# Binder edits against a carrot reverse transcriptase zinc-binding domain protein

The target is a reverse transcriptase zinc-binding domain-containing protein from Daucus carota subsp. sativus.

Target sequence: MLQSCPISTNDAVLWNGDALVNRTTILYALRQVSPTVPWCRFLWHRFHIPSCSFISWLACRNRLLTKDRMEYIEMTVPDPTCLLCQNYNETVQHLFSQCPYTSLMLRACPYPLTINWQNWMQGSFFAGNLPRFEQNIAYLFTSVVIYLTWKERNSRIHGGQAIPASQLLTSVKRMVREKLYTCASFKRRLQNDPTLSHILY

Starting minibinder sequence: MSSDSERKEEILEEMEPAELRFAEVLKHQGSSSPKKLQKLEEIFAERMDEIRQAEDSDPEKELDRFIFILVSLLFSSDDN

This is the structural model for those sequences.
């Protein structure tokens, strides 16, 4: 029982007609027999932000050029240390789960997220049973943290002003709120459960 | 001929989904998306050609270069 992750798009195209052909739709049709990766729902859930899902997808595919990967492909890396915490070498696992800078933000997730990159790669994000709606909010939150962490890391490599984790977390919460308030299903749920407004802070 | 040709095909198979997923990102970014989409198509075609013709290039490094360019496009300002 293996399913490809669908790419959701507004581009409706008739494959057999003479209308516009959507390359994304053609790609998914050709890949229907491909196995589904365990982290598929983390990336392509109802609330995803495309840019955050794209960076998170590259991280899951081990295609971000973290310093350990730069060494693997024989690029010169003068200092392998993570620029965010300055205590450990930069790997995808460190940067997005073990790093104290990043884990501070991840611990602010409103739902019980298990902060462990290797578990995430096996599809295991939560310690207990969490309904799909709340899972999708936690996925969104996690992907925004990954996106902004990678953006901050890149800014620091190019000499940008360092942003503390607490300030970056404010941006994480704002991006999550702004996305969720565009989603009709979230707004309907908010009417029936006012405590959902707490995750918007 | 065998393992090198197979590795090139694996790299080409990774580049296409990355290009398609990034094009979806650019479509959601607003008014500057058409210029970035055109630039994406040019970069993709150029990188694909270099991999296909690469007697001297390392296809792993070409994929990493393509990904680096995509991330740079994602974080660039919306200037002309």
């Amino acid at each position: 029982m293996l399913q490809s992750c669908p790419i959701s798009t507004n581009d409706a195209v008739l494959w057999n007609g003479d209308a516009l052909v959507n390359r994304t739709t053609i790609l998914y049709a050709l890949r229907q027999v491909s196995p589904t990766v365990p982290w598929c729902r983390f990336l392509w859930h109802r609330f995803h932000i495309p840019s955050c899902s794209f960076i998170s997808w590259l991280a899951c595919r081990n295609r971000l050029l973290t310093k350990d990967r730069m060494e693997y492909i024989e690029m010169t890396v003068p200092d392998p240390t993570c620029l965010l915490c300055q205590n450990y070498n930069e790997t995808v696992q460190h940067l997005f789960s073990q790093c104290p800078y990043t884990s501070l933000m991840l611990r602010a997730c409103p739902y019980p997220l298990t902060i462990n990159w290797q578990n995430w790669m096996q599809g295991s994000f939560f310690a207990g049973n969490l309904p799909r709606f709340e899972q999708n909010i936690a996925y969104l939150f996690t992907s925004v943290v990954i996106y902004l962490t990678w953006k901050e890391r890149n800014s620091r490599i190019h000499g940008g002003q360092a942003i503390p984790a607490s300030q970056l977390l404010t941006s994480v919460k704002r991006m999550v709120r702004e996305k969720l308030y565009t989603c009709a299903s979230f707004k309907r749920r908010l009417q029936n459960d006012p405590t959902l407004s707490h995750i918007l802070y | 001929m065998s393992s090198d040709s197979e590795r090139k095909e694996e790299i080409l198979e990774e580049m296409e989904p990355a290009e398609l997923r990034f094009a979806e990102v650019l479509k959601h970014q607003g008014s500057s998306s058409p210029k970035k989409l055109q630039k994406l198509e040019e970069i993709f075609a150029e990188r694909m050609d270099e991999i296909r013709q690469a007697e001297d290039s390392d296809p792993e490094k070409e994929l990493d270069r393509f990904i680096f360019i995509l991330v740079s496009l994602l974080f660039s300002s919306d200037d002309n």

Every structure and every effect on binding described here is a computed prediction, not a measurement.

## E14I and L20I

The first mutant, with E14I and L20I in the binder's first helix, is predicted to bind about as well as the starting design, which remains the template. E14 forms salt bridges with the target's R61 and R63, whereas I14 only rests against R61. I20 loses leucine's contact with the target's R23. Neither interaction seems essential here.

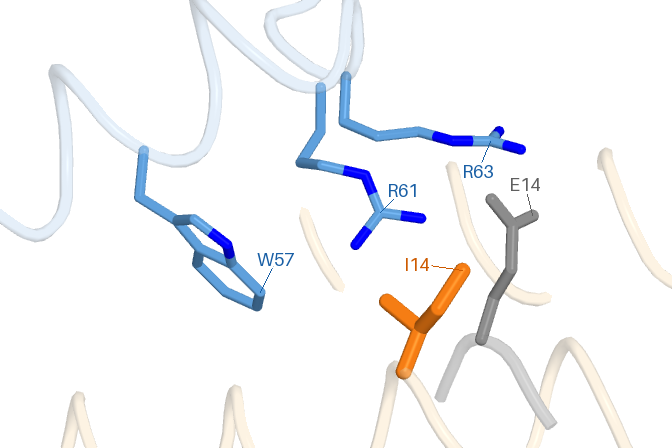
E14I beside the target's W57, R61 and R63, with the old side chain gray, the new one orange and target residues blue. In every panel, a dashed line is a polar contact in that particular model; the text goes by what most predictions agree on, which may be fewer bonds.

## R21M and F75L

Combining R21M in helix 1 with F75L in helix 3 leaves computed binding essentially unchanged, and neither is kept. The binder shifts, and M21 retains arginine's contacts with the target's W44, F54 and W57 while exchanging I7 for L30. L75 still meets the target's Y147 and K151 and gains N154, but lets go of I55 and W150.

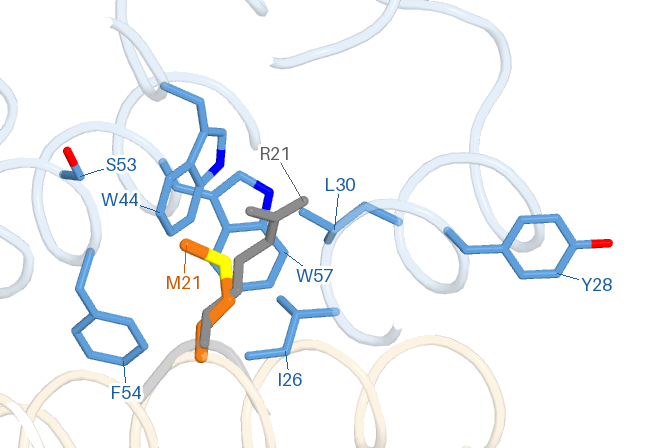
R21M among target residues including L30, W44, F54 and W57.

## L20E and F75L

With L20E and F75L, the predicted effect is strongly negative. No reliable complex emerges, so there are no new contacts to examine. F75L is tolerated alongside R21M, which casts some suspicion on E20, although an acid might have been expected to suit the target's nearby R23.

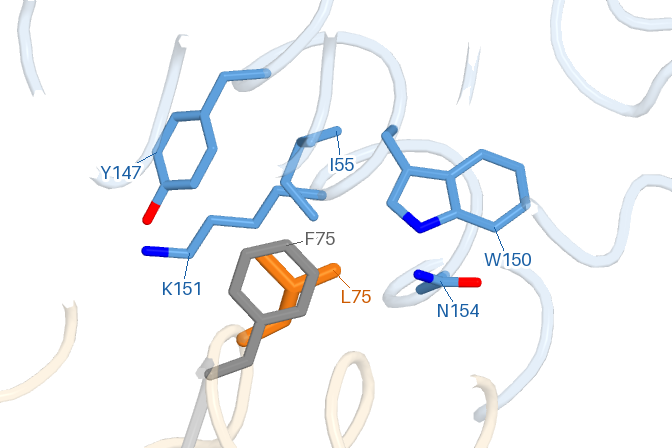
F75L with the target's I55, Y147, W150, K151 and N154.

## V25M and F75L

The V25M and F75L mutant is predicted to bind far worse, and its placement on the target is uncertain. In the template, V25 of helix 1 sits against the target's P50, S51 and F54. A longer methionine may crowd that spot, though its effect cannot be separated from the loss of the binder's F75 ring.

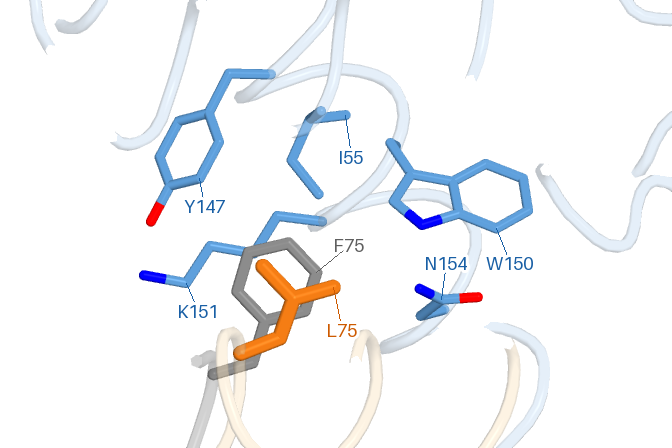
F75L near the target's I55, Y147, W150, K151 and N154.

## P17R and F22A

P17R and F22A, both in helix 1, send computed binding sharply up, and this mutant becomes the template. P17 only grazes the target's W57, while R17 lies against it, despite the like charge of the target's R61 nearby. A22 keeps phenylalanine's contact with the target's F54, and as the binder resettles, its L74 moves from the target's I55 to F54.

Removing a proline may steady the helix, and removing a bulky ring may let it seat better. Either edit, or both, could account for the gain.

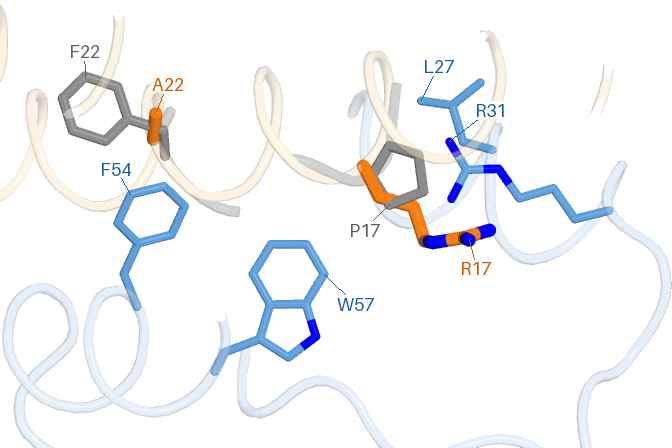
P17R and F22A with the target's L27, R31, F54 and W57.

## H28Y and F75W

H28Y in helix 1, paired with F75W, is predicted to bind worse than the template. Y28 adds the target's I49 to histidine's contact with P50. W75 reaches the target's S51 and F54 and hydrogen-bonds to Y147, but loses W150. The larger rings find new partners, yet the binder shifts, perhaps because they fit poorly in its previous position.

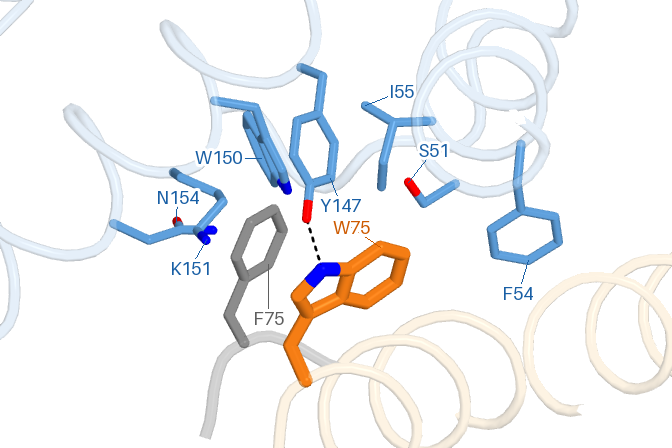
F75W among target residues including S51, F54, Y147 and W150.

## L20S and F75M

Computed binding hardly moves with L20S and F75M, so the template stands. S20 gives up leucine's contacts with the target's R23 and L27, and the binder's E19 loses its salt bridge to R23. M75 preserves phenylalanine's partners, the target's I55, Y147, W150 and K151, suggesting that a flexible nonpolar chain can stand in for the ring.

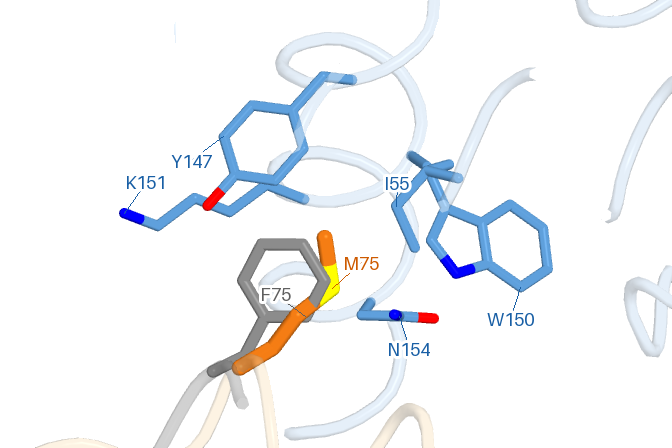
F75M with the target's I55, Y147, W150, K151 and N154.

## I67D and V71T

For I67D and V71T in helix 3, the predicted effect is heavily negative, with no dependable binding position. In the template, I67 lies against the target's L58 and R63, and V71 against I55. Both edits put polar groups on this largely hydrophobic face, where shedding water would probably be costly, especially for aspartate.

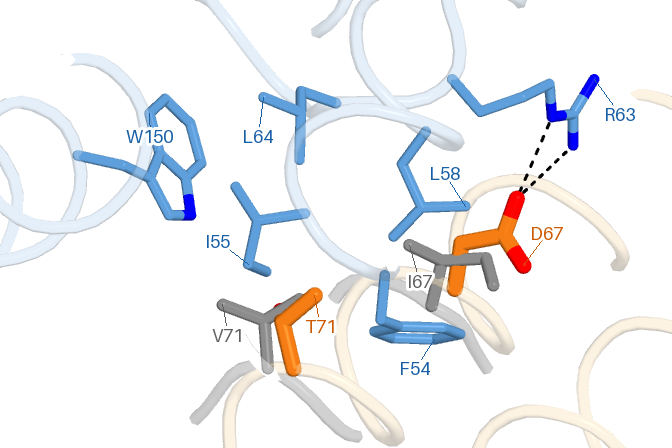
I67D and V71T with target residues including I55, L58 and R63.

## E14A and F68M

E14A together with F68M in helix 3 brings computed binding down steeply. A14 loses the salt bridges to the target's R61 and R63, while M68 keeps the target's L65 and adds its M75. The binder shifts, parting from the target's R23 and P50. Since the earlier I14 mutant also lacks those bridges, their loss alone is an unconvincing explanation.

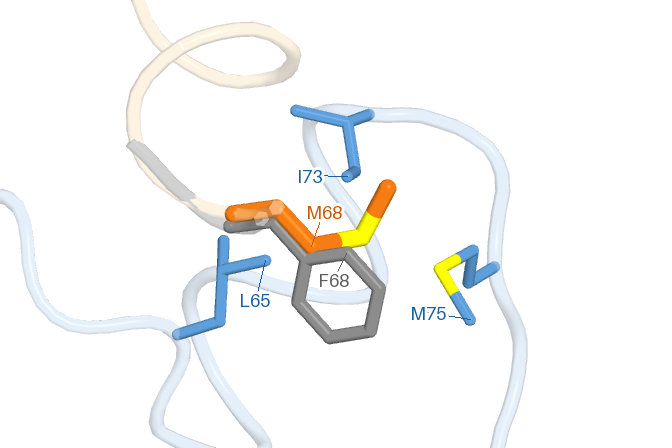
F68M beside the target's L65, I73 and M75.

## V25M and F75D

Pairing V25M with F75D gives a mutant predicted to bind much worse. M25 touches the same target residues as valine: P50, S51 and F54. D75 abandons the target's I55, Y147, W150 and K151 and merely brushes N154. A short, charged side chain probably cannot cover this mostly nonpolar patch, though V25M, now in a second poor mutant, may contribute.

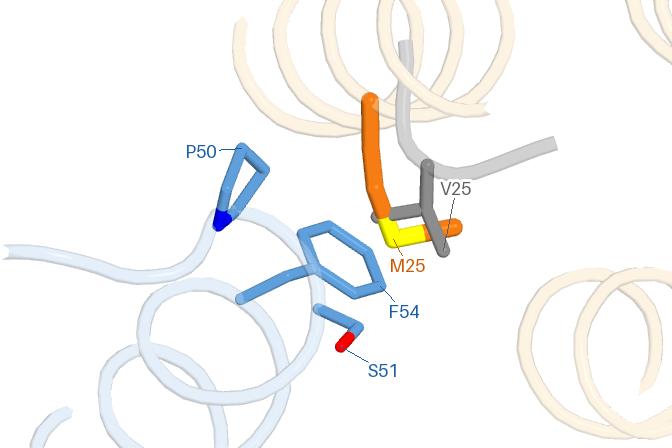
V25M against the target's P50, S51 and F54.

## R17W and F68L

The predicted effect of R17W with F68L is neutral, and the template is retained. W17 keeps the target's W57, adds L27, Y28 and R31, and removes the like-charge pairing with R61. L68 holds the target's L65 as phenylalanine does. The binder shifts and its I67 leaves the target's R63, so gains and losses may cancel.

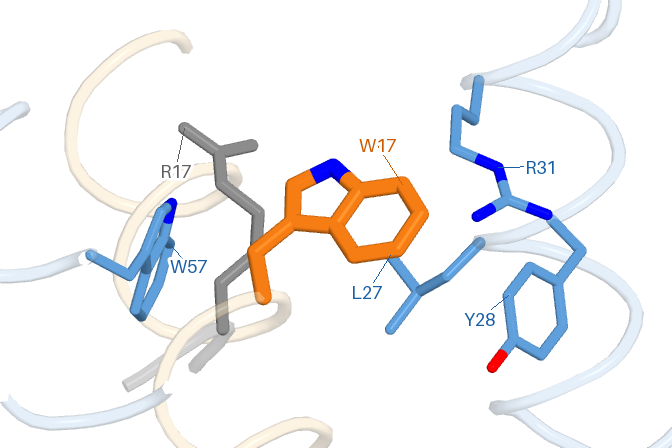
R17W with the target's L27, Y28, R31 and W57.

## R21M and R47Y

R21M with R47Y is predicted to bind better, and both edits enter the template. M21 meets the same target aromatics as arginine, W44, F54 and W57, plausibly suiting them because it carries no charge to bury. Position 47, in helix 2, has no lasting target contact before or after.

The binder shifts, and its E19 and L20 leave the target's R23 while its H28 leaves P50. R21M brings no gain when paired with F75L, so it cannot take sole credit, and Y47 might act through the binder's fold.

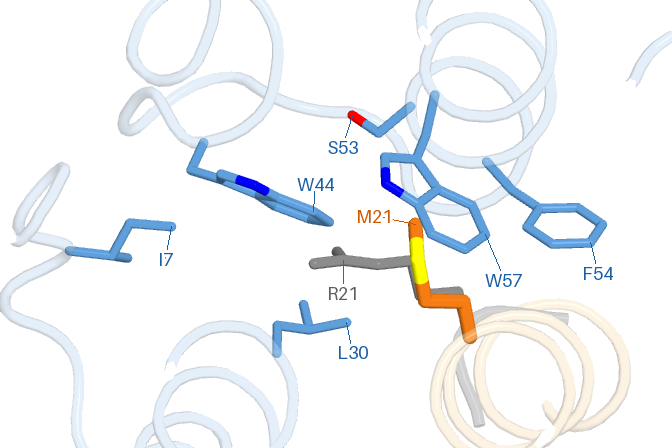
R21M among target residues including W44, F54 and W57.

## E14R and L20I

Computed binding falls a long way with E14R and L20I, and the complex is no longer well defined. The template's E14 touches the target's W57 and pairs with R61 and R63, while L20 now touches the target's W15. L20I is tolerated in an earlier mutant, so repulsion between R14 and the target's arginines is the likelier cause.

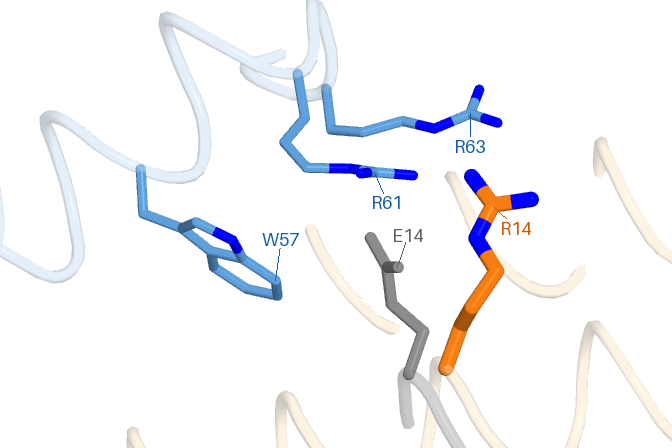
E14R beside the target's W57, R61 and R63.

## R17W

On its own, R17W makes no appreciable difference to predicted binding and is not adopted. Tryptophan keeps arginine's contact with the target's W57 and extends to L2 and Y28. As before, the extra surface earns nothing, suggesting that position 17 needs neither a positive charge nor an aromatic ring in particular.

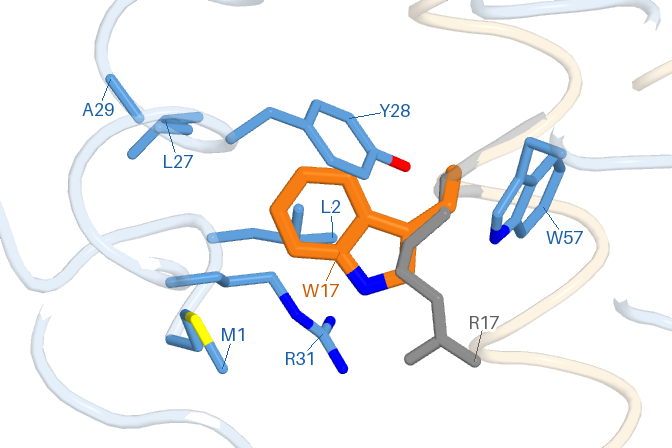
R17W among target residues including L2, Y28 and W57.

## E13D and I67L

With E13D in helix 1 and I67L, computed binding goes down. Neither residue at position 13 holds a contact with the target, and L67 meets the target's L58 and R63 just as isoleucine does. The binder's K61 even gains the target's I73. The contacts do not explain the loss, though aspartate's weaker helix preference or leucine's different branching could matter.

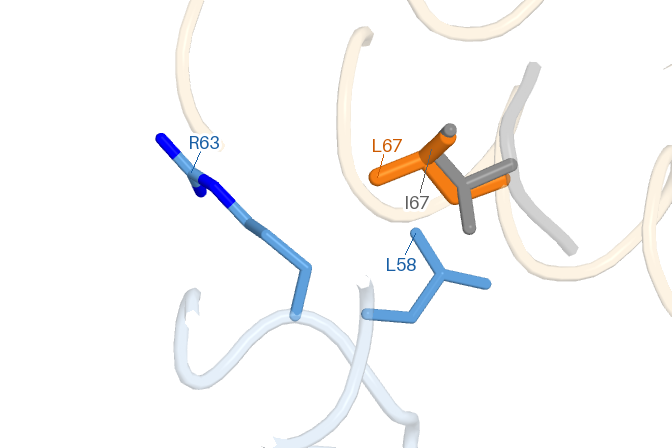
I67L with the target's L58 and R63.

## V25A

V25A alone has a positive predicted effect, and the mutant takes over as template. Valine touches the target's P50, S51 and F54, but alanine only S51. As the binder shifts, its E19 and L20 regain the target's R23 and its H28 regains P50, while its E14 loses the bridge to R63.

A smaller, helix-favoring residue may let helix 1 settle more comfortably, which also fits the poor predictions for both V25M mutants.

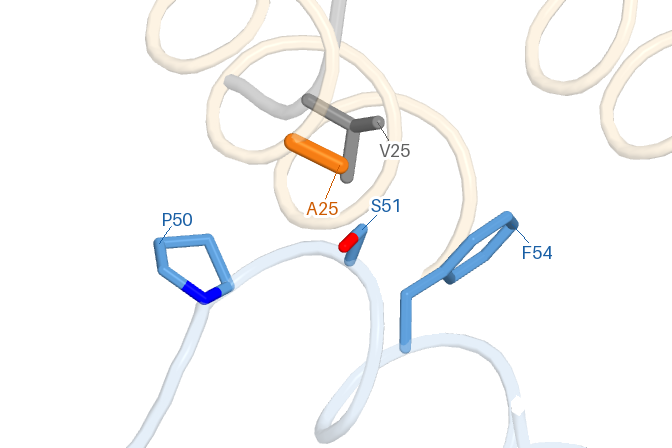
V25A against the target's P50, S51 and F54.

## H28D and D64L

H28D with D64L in helix 3 is predicted to bind about as well as the template, and is set aside. D28 still touches the target's P50. L64 trades aspartate's salt bridges with the target's R63 and R69 for packing against R63 and Y72, keeping I73. Other binder acids may compensate: E14 bridges to the target's R63 again, while E60 pairs with R69 and hydrogen-bonds to Y72.

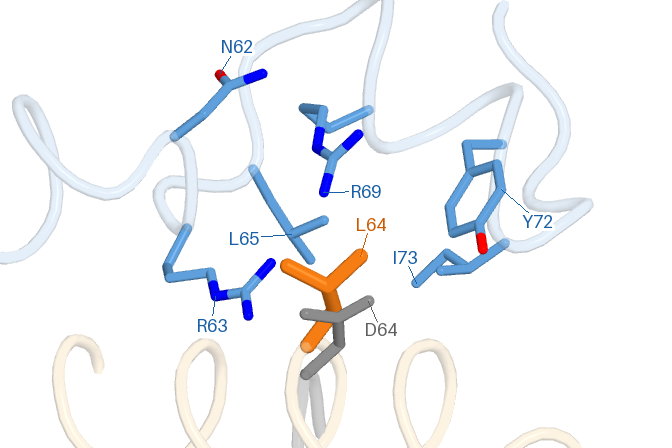
D64L among target residues including R63, R69, Y72 and I73.

## A18L and F75Y

A18L in helix 1, combined with F75Y, lowers computed binding greatly. L18 touches the target's W57 as alanine does, but the binder's E14 and R17 lose that ring, as though leucine holds them away. Y75 retains phenylalanine's partners and adds a hydrogen bond to the backbone of the target's Y147. Crowding at position 18 is plausible, but so is a cost for burying the hydroxyl.

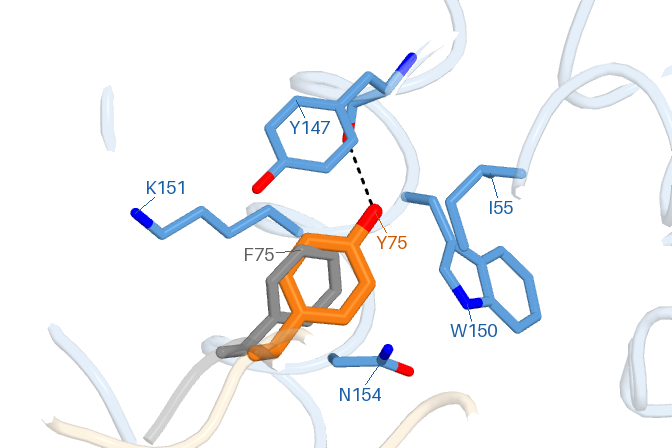
F75Y with the target's I55, Y147, W150, K151 and N154.

## The final design and what the target favors

The best design carries P17R, R21M, F22A, V25A and R47Y. It is predicted to bind far better than the start, with a confidently modelled interface.

Final sequence: MSSDSERKEEILEEMERAELMAAEALKHQGSSSPKKLQKLEEIFAEYMDEIRQAEDSDPEKELDRFIFILVSLLFSSDDN

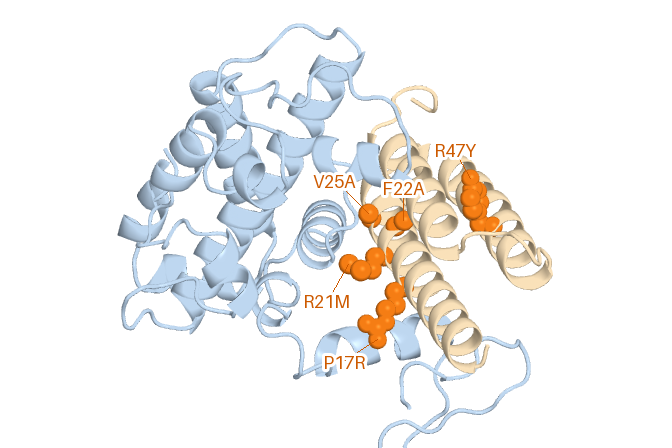
The final complex, with the target pale blue, the binder pale orange and side chains that differ from the start as orange spheres.

The predictions favor a binder whose first and third helices cover the target's hydrophobic surface around F54, I55, W57 and L58. On helix 1, they favor alanine at binder positions 18, 22 and 25, with the clearest evidence at 25. Methionine at 21 suits the target's W44, F54 and W57, and either arginine or tryptophan at 17 can lie against W57.

On helix 3, the favored face stays nonpolar, with I67, F68, L70, V71, L74 and F75. Position 75 fills the site formed by the target's I55, Y147, W150 and K151. Methionine appears acceptable there and leucine is doubtful, while tryptophan, tyrosine and aspartate occur only in mutants predicted to bind worse.

The binder's E14, E60 and D64 complement the target's R61, R63 and R69, although individual salt bridges seem replaceable. Judging mostly from paired edits, the things to avoid are a positive charge at binder position 14, an acid at 20, bulk at 18 or 25, and polar groups along the hydrophobic face of helix 3.